# Side-chain substitutions in a minibinder against a nitric oxide synthase

## The starting design

The starting design is a 94-residue minibinder that lays its strands and neighboring loops against a nitric oxide synthase, possibly a single domain of it, from an unclassified Mesorhizobium. All structures and changes in binding described here are computed, and none has been checked by measurement.

Target sequence: MITVLYGTESGNSEVVADAVTEVLTSQGYEPRAIGMEAVDPAELGGLGRVVVISSTYGEGQLPETAQPFYDALVVTRPDLSSLQFFAFGLGDSSYETYNNGIEIMIDMLKELGARQIGVTGRHDAATGHSLSAIAVKWAMDQMTPVIA

Starting binder sequence: MKFKLIIDDKGRHVPNISPEEEERIRAFLSEHAEEIVRQMVEQGADAEDLEEDEIKVTARPLRGHNAIYLRLEFPGKRFLAEKDGNGRIVVVRV

This is the structural model for those sequences.
């Protein structure tokens, strides 16, 4: 079971979550995509393996659906030592803080004991590249060699 | 080559796609059909099957997302299609 958690303001993280979900399904997994607003932080540590997707909003801030999730992690500080995660960030390099959203989330998860798997995926809106193509390639590269 | 458009609004709180939005999606498919099919064939779709079978196209009107994002289903193969930030049609197999 792999849970895909996404935080979004404009819906672009949902596109990435959908693309990642399609890749995982094609590989025989049964992924579950959930917006961060629907996740109880106290239960996060029990999910085992997750994909965390977040955009960056404004001047390097977390998007609307991710900010309350992050704030609850800061306050409740669940033990995430049994959690493993892949991370994908969305940003726009024409802004100075273009990847801060996913970096903020990664730092918090690691502080609470979680372990990142693989390399952080990144989409840069300034390039004009396809969200789906970047997300599919990243997911194929990072998740295909899964050892059972 | 035939596209069957399916509007997938599961998981949305926003009302159904307006007739104007649906017309825009259908125009997009009509305008770019040859390029979409060409990229599907480049990625392993059988051209004979594309001519015979109806390609199911799911449009996903995601919250806050105005760009066209499509899932194309074809026997044994599935693709995602969108217009990238440079205006190019990009089709990727999953």
């Amino acid at each position: 079971m792999i849970t895909v958690l996404y935080g979004t303001e404009s819906g672009n993280s949902e596109v990435v979550a959908d693309a990642v979900t399609e890749v995982l399904t094609s590989q025989g997994y049964e992924p579950r995509a959930i917006g961060m607003e629907a996740v109880d932080p106290a239960e996060l540590g029990g999910l085992g393996r997750v994909v965390v997707i977040s955009s960056t909003y404004g001047e390097g801030q977390l998007p609307e659906t991710a900010q309350p999730f992050y704030d609850a992690l800061v306050v409740t500080r669940p033990d995430l030592s049994s959690l493993q995660f892949f991370a994908f960030g969305l940003g726009d390099s024409s802004y100075e803080t273009y990847n801060n959203g996913i970096e903020i989330m990664i730092d918090m998860l690691k502080e609470l004991g979680a372990r990142q798997i693989g390399v952080t995926g990144r989409h840069d809106a300034a390039t004009g590249h396809s969200l789906s193509a970047i997300a599919v390639k990243w997911a194929m590269d990072q998740m295909t060699p899964v050892i059972a | 080559m035939k596209f069957k458009l399916i509007i997938d609004d599961k998981g949305r709180h926003v009302p159904n796609i307006s007739p104007e939005e649906e017309e825009r999606i259908r125009a997009f498919l009509s305008e770019h059909a040859e390029e979409i099919v060409r990229q599907m064939v480049e990625q392993g779709a059988d051209a004979e099957d594309l001519e015979e079978d109806e390609i199911k196209v799911t449009a996903r009107p995601l919250r806050g997302h105005n760009a066209i994002y499509l899932r194309l289903e074809f026997p044994g193969k599935r693709f995602l299609a969108e217009k990238d930030g440079n205006g190019r049609i990009v089709v990727v197999r999953v």

The binder covers two adjoining surfaces. The first is a target helix bearing Glu14, Val15, Asp18, Ala19 and Glu22. Binder Leu62, Tyr69 and Leu80 pack along it, while binder Arg60 forms a salt bridge with Asp18, and Arg71 and Arg78 do so with Glu22.

The second runs from target Thr127 through a loop into the helix bearing Ser132, Ala133 and Val136. Binder Glu82, Asp84, Gly85 and Asn86 meet this stretch through hydrogen bonds and packing, with binder Val90, Val92 and Val94 alongside.

Each design is made from, and compared with, the best one so far, called the baseline. Substitutions always refer to the binder.

## Design 1: Asp84Asn

Following Asp84Asn, the binder is predicted to hold the target far less tightly. Asp84, on strand 4, packs against target Ser130. Asparagine is nearly the same size but lacks the charge and replaces a hydrogen-bond acceptor with a donor. The variant cannot be placed reliably on the target, which suggests that the carboxylate matters beyond simply filling space.

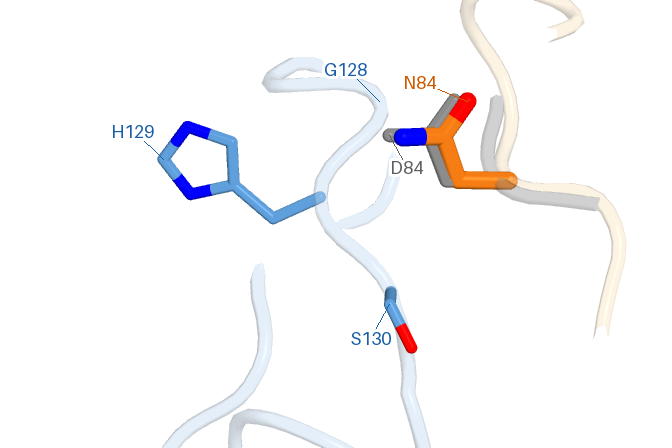
Asp84Asn beside target Gly128, His129 and Ser130, with the old side chain gray, the new one orange and target residues blue. Throughout, dashed lines are the polar contacts of just the one model drawn; the text counts only contacts that most of the models share.

## Design 2: Arg78Trp

With Arg78Trp in place, predicted binding falls sharply. Arg78 reaches from strand 4 to pair with target Glu22. Tryptophan is bulky and uncharged, so it cannot form that salt bridge, and no dependable complex emerges. This acidic part of the helix appears to favor a positive partner.

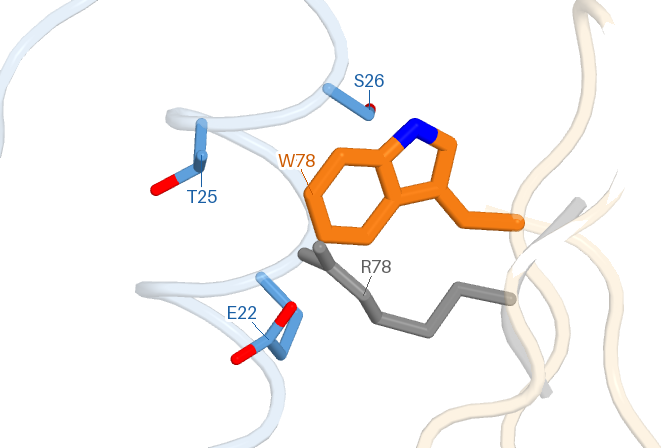
Arg78Trp with target Glu22, Thr25 and Ser26.

## Design 3: Leu80Met and Val90Tyr

Two changes are made, Leu80Met and Val90Tyr, and the computed outcome is a steep decline. Leu80 packs on target Ala19 and Ser132, spanning both surfaces, while Val90 on strand 5 touches target Ser130. Methionine is more flexible than leucine, and tyrosine much larger than valine. Either could spoil a close fit, but the variant's position is too uncertain to show how.

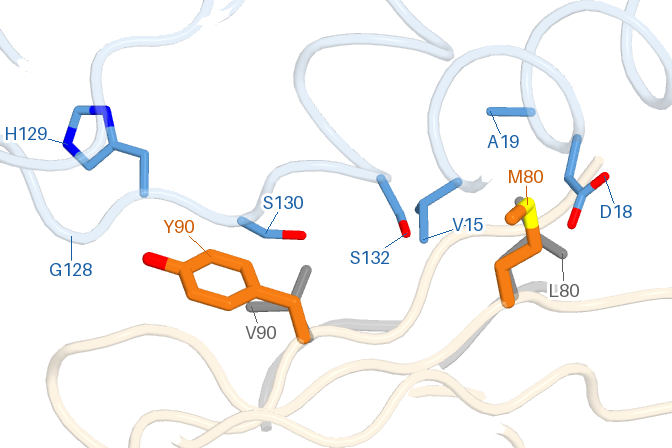
Leu80Met and Val90Tyr near target Ala19, Ser130 and Ser132.

## Design 4: Gln43Ala, Gly64Pro and Val92Phe

Introduced into the baseline, Gln43Ala, Gly64Pro and Val92Phe produce essentially no net change in predicted binding. Position 43, in helix 1, and position 64, in a loop, make no lasting target contact before or after. Phe92 packs on target Ser132, Ala133 and Val136 just as valine does, so this patch seems to accept a larger hydrophobic group.

The binder does shift. Its Leu62 and Arg63 backbone now meet target Asn12, and its Tyr69 reaches target Ser132. In exchange, Arg60 loses its salt bridge, Leu80 leaves target Ser132 and Val90 leaves target Ser130. Gains and losses may cancel, and the starting design remains the baseline.

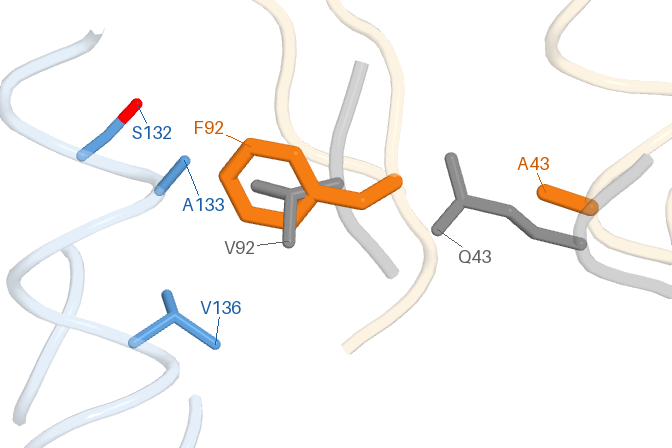
Val92Phe and Gln43Ala, shown with target Ser132, Ala133 and Val136.

## Design 5: Arg71Ile, Val90Ala and Val94Ile

In this binder, Arg71Ile, Val90Ala and Val94Ile reduce predicted binding. Isoleucine on strand 3 cannot reproduce the salt bridge from Arg71 to target Glu22. Ala90 offers less surface to target Ser130, and Ile94 adds bulk where valine meets target Glu22 and Val136. No trustworthy arrangement is found. The missing charge is a plausible cause, but the three effects cannot be separated.

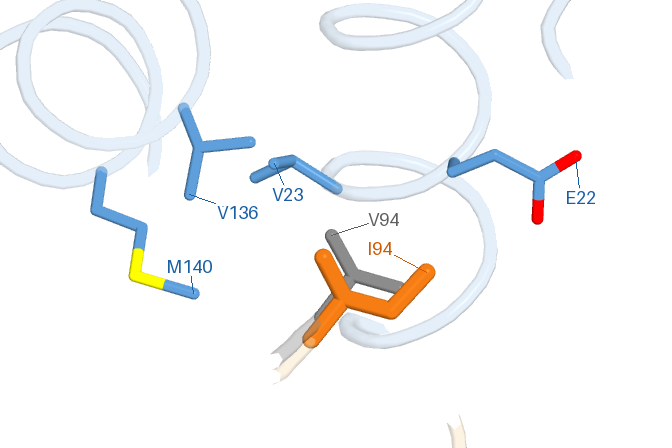
Val94Ile near target Glu22, Val23, Val136 and Met140.

## Design 6: Arg63Met and Gly85His

Given Arg63Met and Gly85His, the variant is expected to fall far short of the baseline. Arg63 only grazes target Ser10, Gly11 and Glu14, whereas Gly85 makes a backbone-to-backbone hydrogen bond with target Gly128. Methionine removes a positive charge near an acidic surface, and histidine adds a side chain where the backbones approach closely. Either could explain why the model finds no clear binding mode.

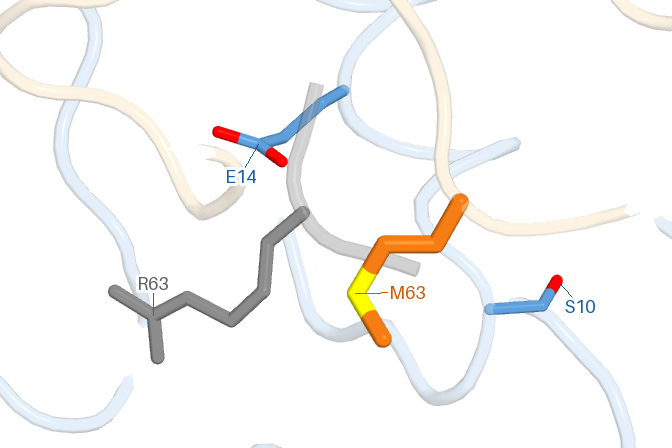
Arg63Met near target Ser10 and Glu14, with the variant laid onto the earlier design's pose.

## Design 7: Glu82Val and Asn86Ala

Following Glu82Val and Asn86Ala, the binder is expected to bind much more weakly. Glu82 hydrogen-bonds to target Ser130 and to the backbone of target Leu131 and Ser132. A carboxylate suits this spot because the first turn of a helix exposes backbone NH groups. Loop residue Asn86 bonds to the backbone of target Thr127. Neither new side chain can hydrogen-bond, which probably explains why the complex is no longer well defined.

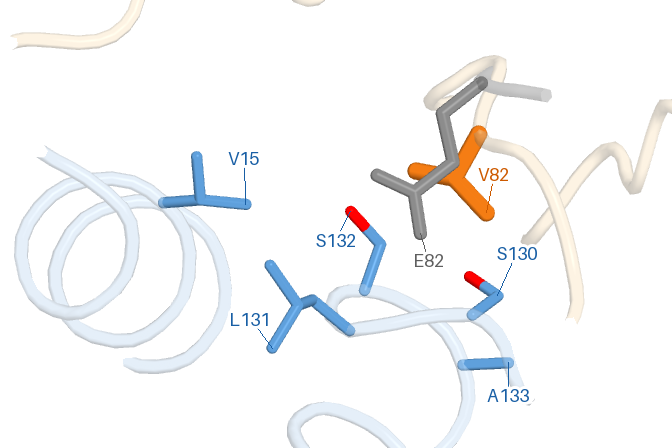
Glu82Val near target Ser130, Leu131 and Ser132, with the variant superimposed on the earlier design's pose.

## Design 8: Leu5Ile, Ile6Val and Leu62Phe

With Leu5Ile, Ile6Val and Leu62Phe in place, predicted binding rises. Positions 5 and 6, on strand 1, have no steady contact with the target in either form. Loop residue Leu62 packs on target Glu14 and Val15, and phenylalanine keeps these partners while extending to target Asp18. The broad ring may cover the helix better, although the strand substitutions could also contribute. All three enter the baseline.

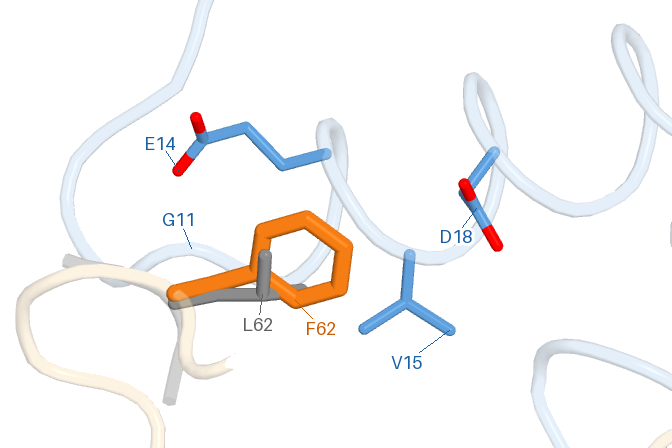
Leu62Phe against target Gly11, Glu14, Val15 and Asp18.

## Design 9: His65Ser

The next change is His65Ser, and the predicted outcome is an improvement. In the baseline, loop residue His65 hydrogen-bonds to target Asn12 and packs on target Val15. The smaller serine keeps neither contact, but binder Leu80 gains packing on target Glu22, and binder Glu82 on target Ser132. Removing the ring may let strand 4 settle more closely, so a side chain that touches the target is not necessarily helping. Ser65 is carried forward.

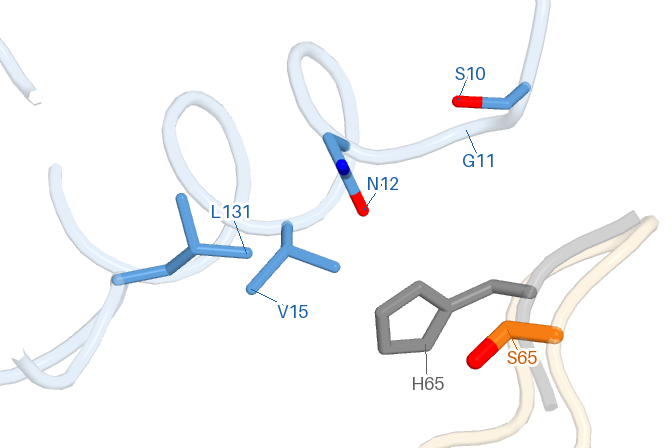
His65Ser near target Asn12, Val15 and Leu131.

## Design 10: Leu80Asn

Introduced into the baseline, Leu80Asn produces a large loss in predicted binding. Leu80 now packs among target Ala19, Glu22 and Ser132. Asparagine branches similarly but is polar, and burying an amide without suitable partners is costly. The variant has no convincing placement, consistent with a need for hydrophobic packing here.

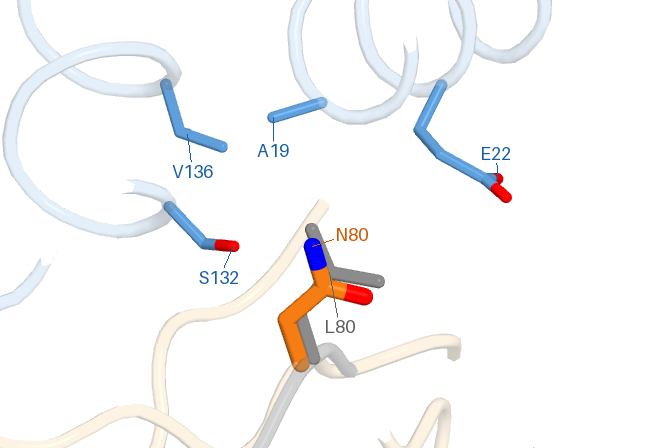
Leu80Asn among target Ala19, Glu22, Ser132 and Val136, with the variant overlaid on the earlier design's pose.

## Design 11: Asp9Glu and Pro75Ala

In this binder, Asp9Glu and Pro75Ala boost predicted binding. Both positions lie in loops, and neither touches the target consistently before or after substitution. An effect on the binder's own conformation is possible, but the contacts do not explain the gain. Both substitutions join the baseline.

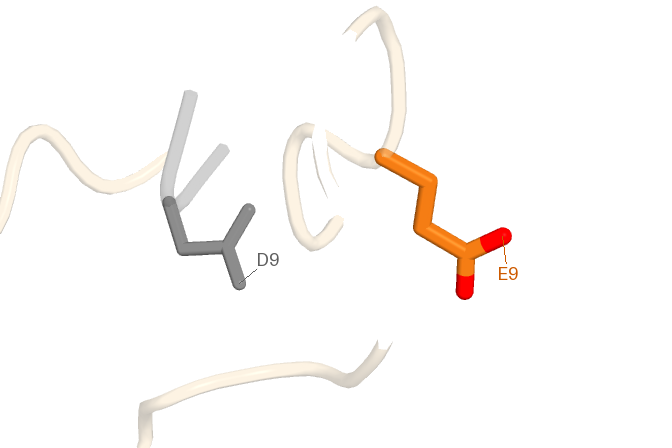
Asp9Glu, with the old binder laid onto the new pose and no target residue near enough to draw.

## Design 12: Ser18Thr, Tyr69Lys and Phe74Ile

Given Ser18Thr, Tyr69Lys and Phe74Ile, the variant is expected to roughly equal the baseline. Position 18, in a loop, and position 74, on strand 3, remain without stable target contacts. Tyr69 now packs only on target Val15, and lysine preserves that contact, presumably through its long hydrocarbon stem. Binder Arg71 also gains packing on target Glu22. An aromatic ring thus seems dispensable at 69, but the baseline is unchanged.

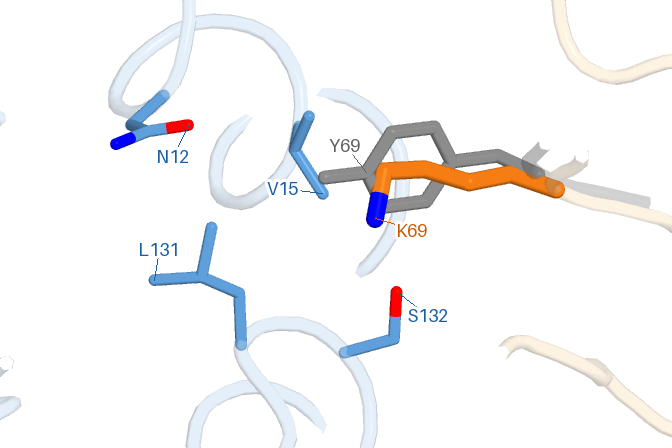
Tyr69Lys near target Asn12, Val15, Leu131 and Ser132.

## Design 13: Arg63Tyr, Glu82His and Asp84Ser

Following Arg63Tyr, Glu82His and Asp84Ser, the binder is predicted to bind far less tightly. In this baseline, Arg63 forms salt bridges with target Glu14 and Glu37, Glu82 hydrogen-bonds along target Ser130 to Ser132, and Asp84 packs on target Gly128, His129 and Ser130. The replacements are polar but supply none of the original charges, and the model cannot settle on a complex. The result agrees with earlier losses involving these positions, without singling one out.

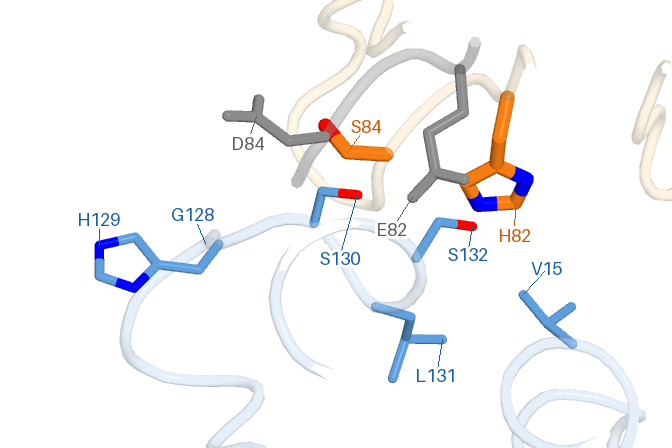
Glu82His and Asp84Ser along target Gly128 through Ser132.

## Design 14: Lys56Glu and Tyr69Val

With Lys56Glu and Tyr69Val in place, computed binding drops steeply. Position 56, on strand 2, makes no steady target contact with either charge. Val69 only brushes target Val15 and Ser132. Binder Arg60 loses a hydrogen bond to target Ser132, and binder Asp84 leaves target His129. New contacts from binder Arg60, the Arg63 backbone and Asn86 to target Glu14, Gly11 and Gly128, respectively, do not compensate.

Valine may be too short to pack as tyrosine and lysine do. However, reversing a charge toward negative against an acidic target could also contribute.

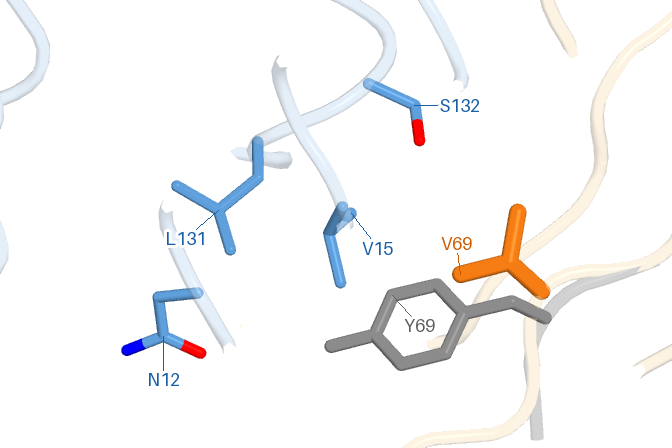
Tyr69Val near target Asn12, Val15, Leu131 and Ser132.

## Design 15: Leu80Ile

A single change is made, Leu80Ile, and the predicted outcome is a large decline. Isoleucine still packs on target Ala19 and Glu22 but no longer on Ser132, which also loses its hydrogen bond from binder Arg60. Binder Tyr69 gains packing and a hydrogen bond with target Asp18, and binder Arg71 packs on target Glu22, to no net benefit. Isoleucine is as hydrophobic as leucine but branches nearer the backbone. Taken with Asn80, this suggests that the site selects for shape as well as hydrophobicity.

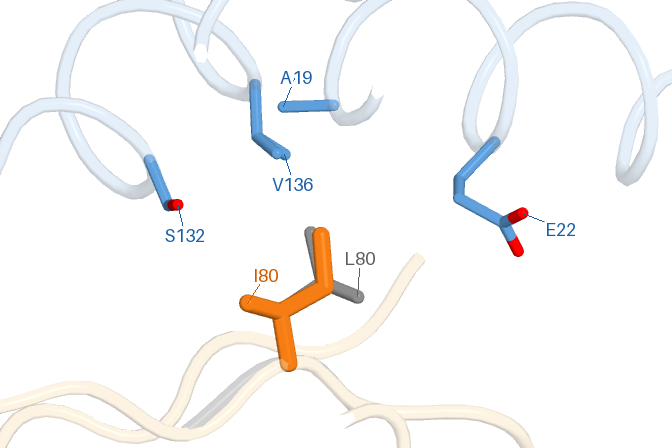
Leu80Ile among target Ala19, Glu22, Ser132 and Val136.

## Design 16: Val94Glu

Introduced into the baseline, Val94Glu produces a severe loss in predicted binding. Val94, the binder's last residue, packs on target Glu22 and Val136. Glutamate would put a negative charge beside both an acid and a hydrophobic side chain. That double mismatch probably explains why no reliable complex is obtained.

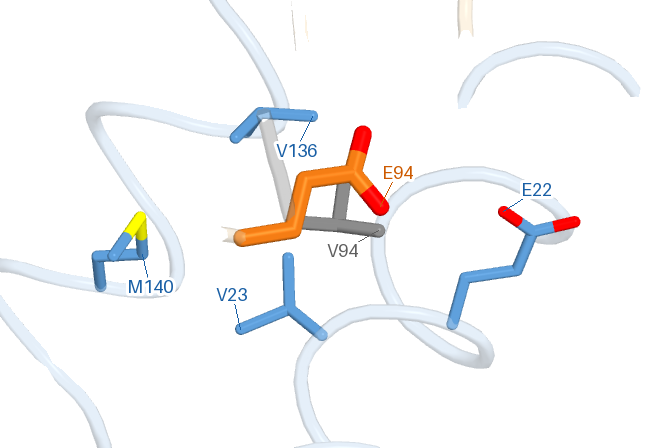
Val94Glu near target Glu22, Val23, Val136 and Met140.

## The final design

The best overall is design 11, which carries Leu5Ile, Ile6Val, Asp9Glu, Leu62Phe, His65Ser and Pro75Ala. Its interface is modelled with confidence, and it is predicted to bind far better than the starting design.

Final binder sequence: MKFKIVIDEKGRHVPNISPEEEERIRAFLSEHAEEIVRQMVEQGADAEDLEEDEIKVTARPFRGSNAIYLRLEFAGKRFLAEKDGNGRIVVVRV

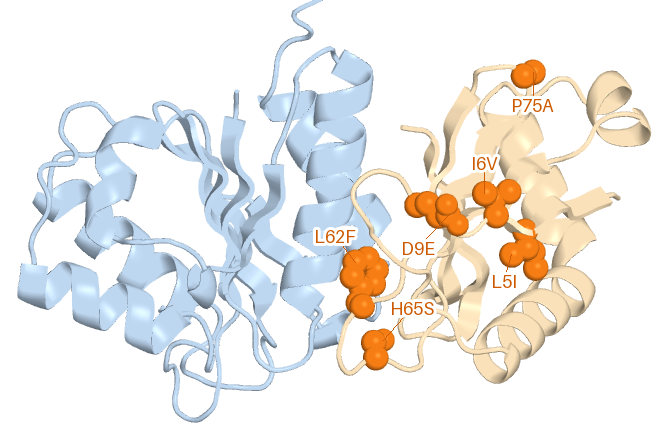
The final complex, with the target pale blue, the binder pale orange and side chains that differ from the start as orange spheres.

## What this target wants from a binder

The predictions favor positive charge facing the acidic helix. Binder Arg60 pairs with target Asp18, Arg63 with target Glu14 and Glu37, and Arg71 and Arg78 with target Glu22. Only Arg78 is tested alone, but every design that removes one of these arginines fares worse.

Along target Thr127 to Ser132, they favor keeping the binder's Glu82, Asp84, Gly85 and Asn86, which supply carboxylates, backbone hydrogen bonds and close packing. Even the conservative amide at 84 is strongly disfavored.

Between these regions, the predictions favor fitted nonpolar side chains on the binder: leucine specifically at 80, valine at 90 and 94, and probably phenylalanine at 62. Position 92 appears to accept valine or phenylalanine, position 69 seems to need enough length to reach target Val15, and position 65 does better with a small serine than with histidine. The changes to avoid are stripping the interface charges, making position 80 polar or branching it near the backbone, and placing an acid beside target Glu22.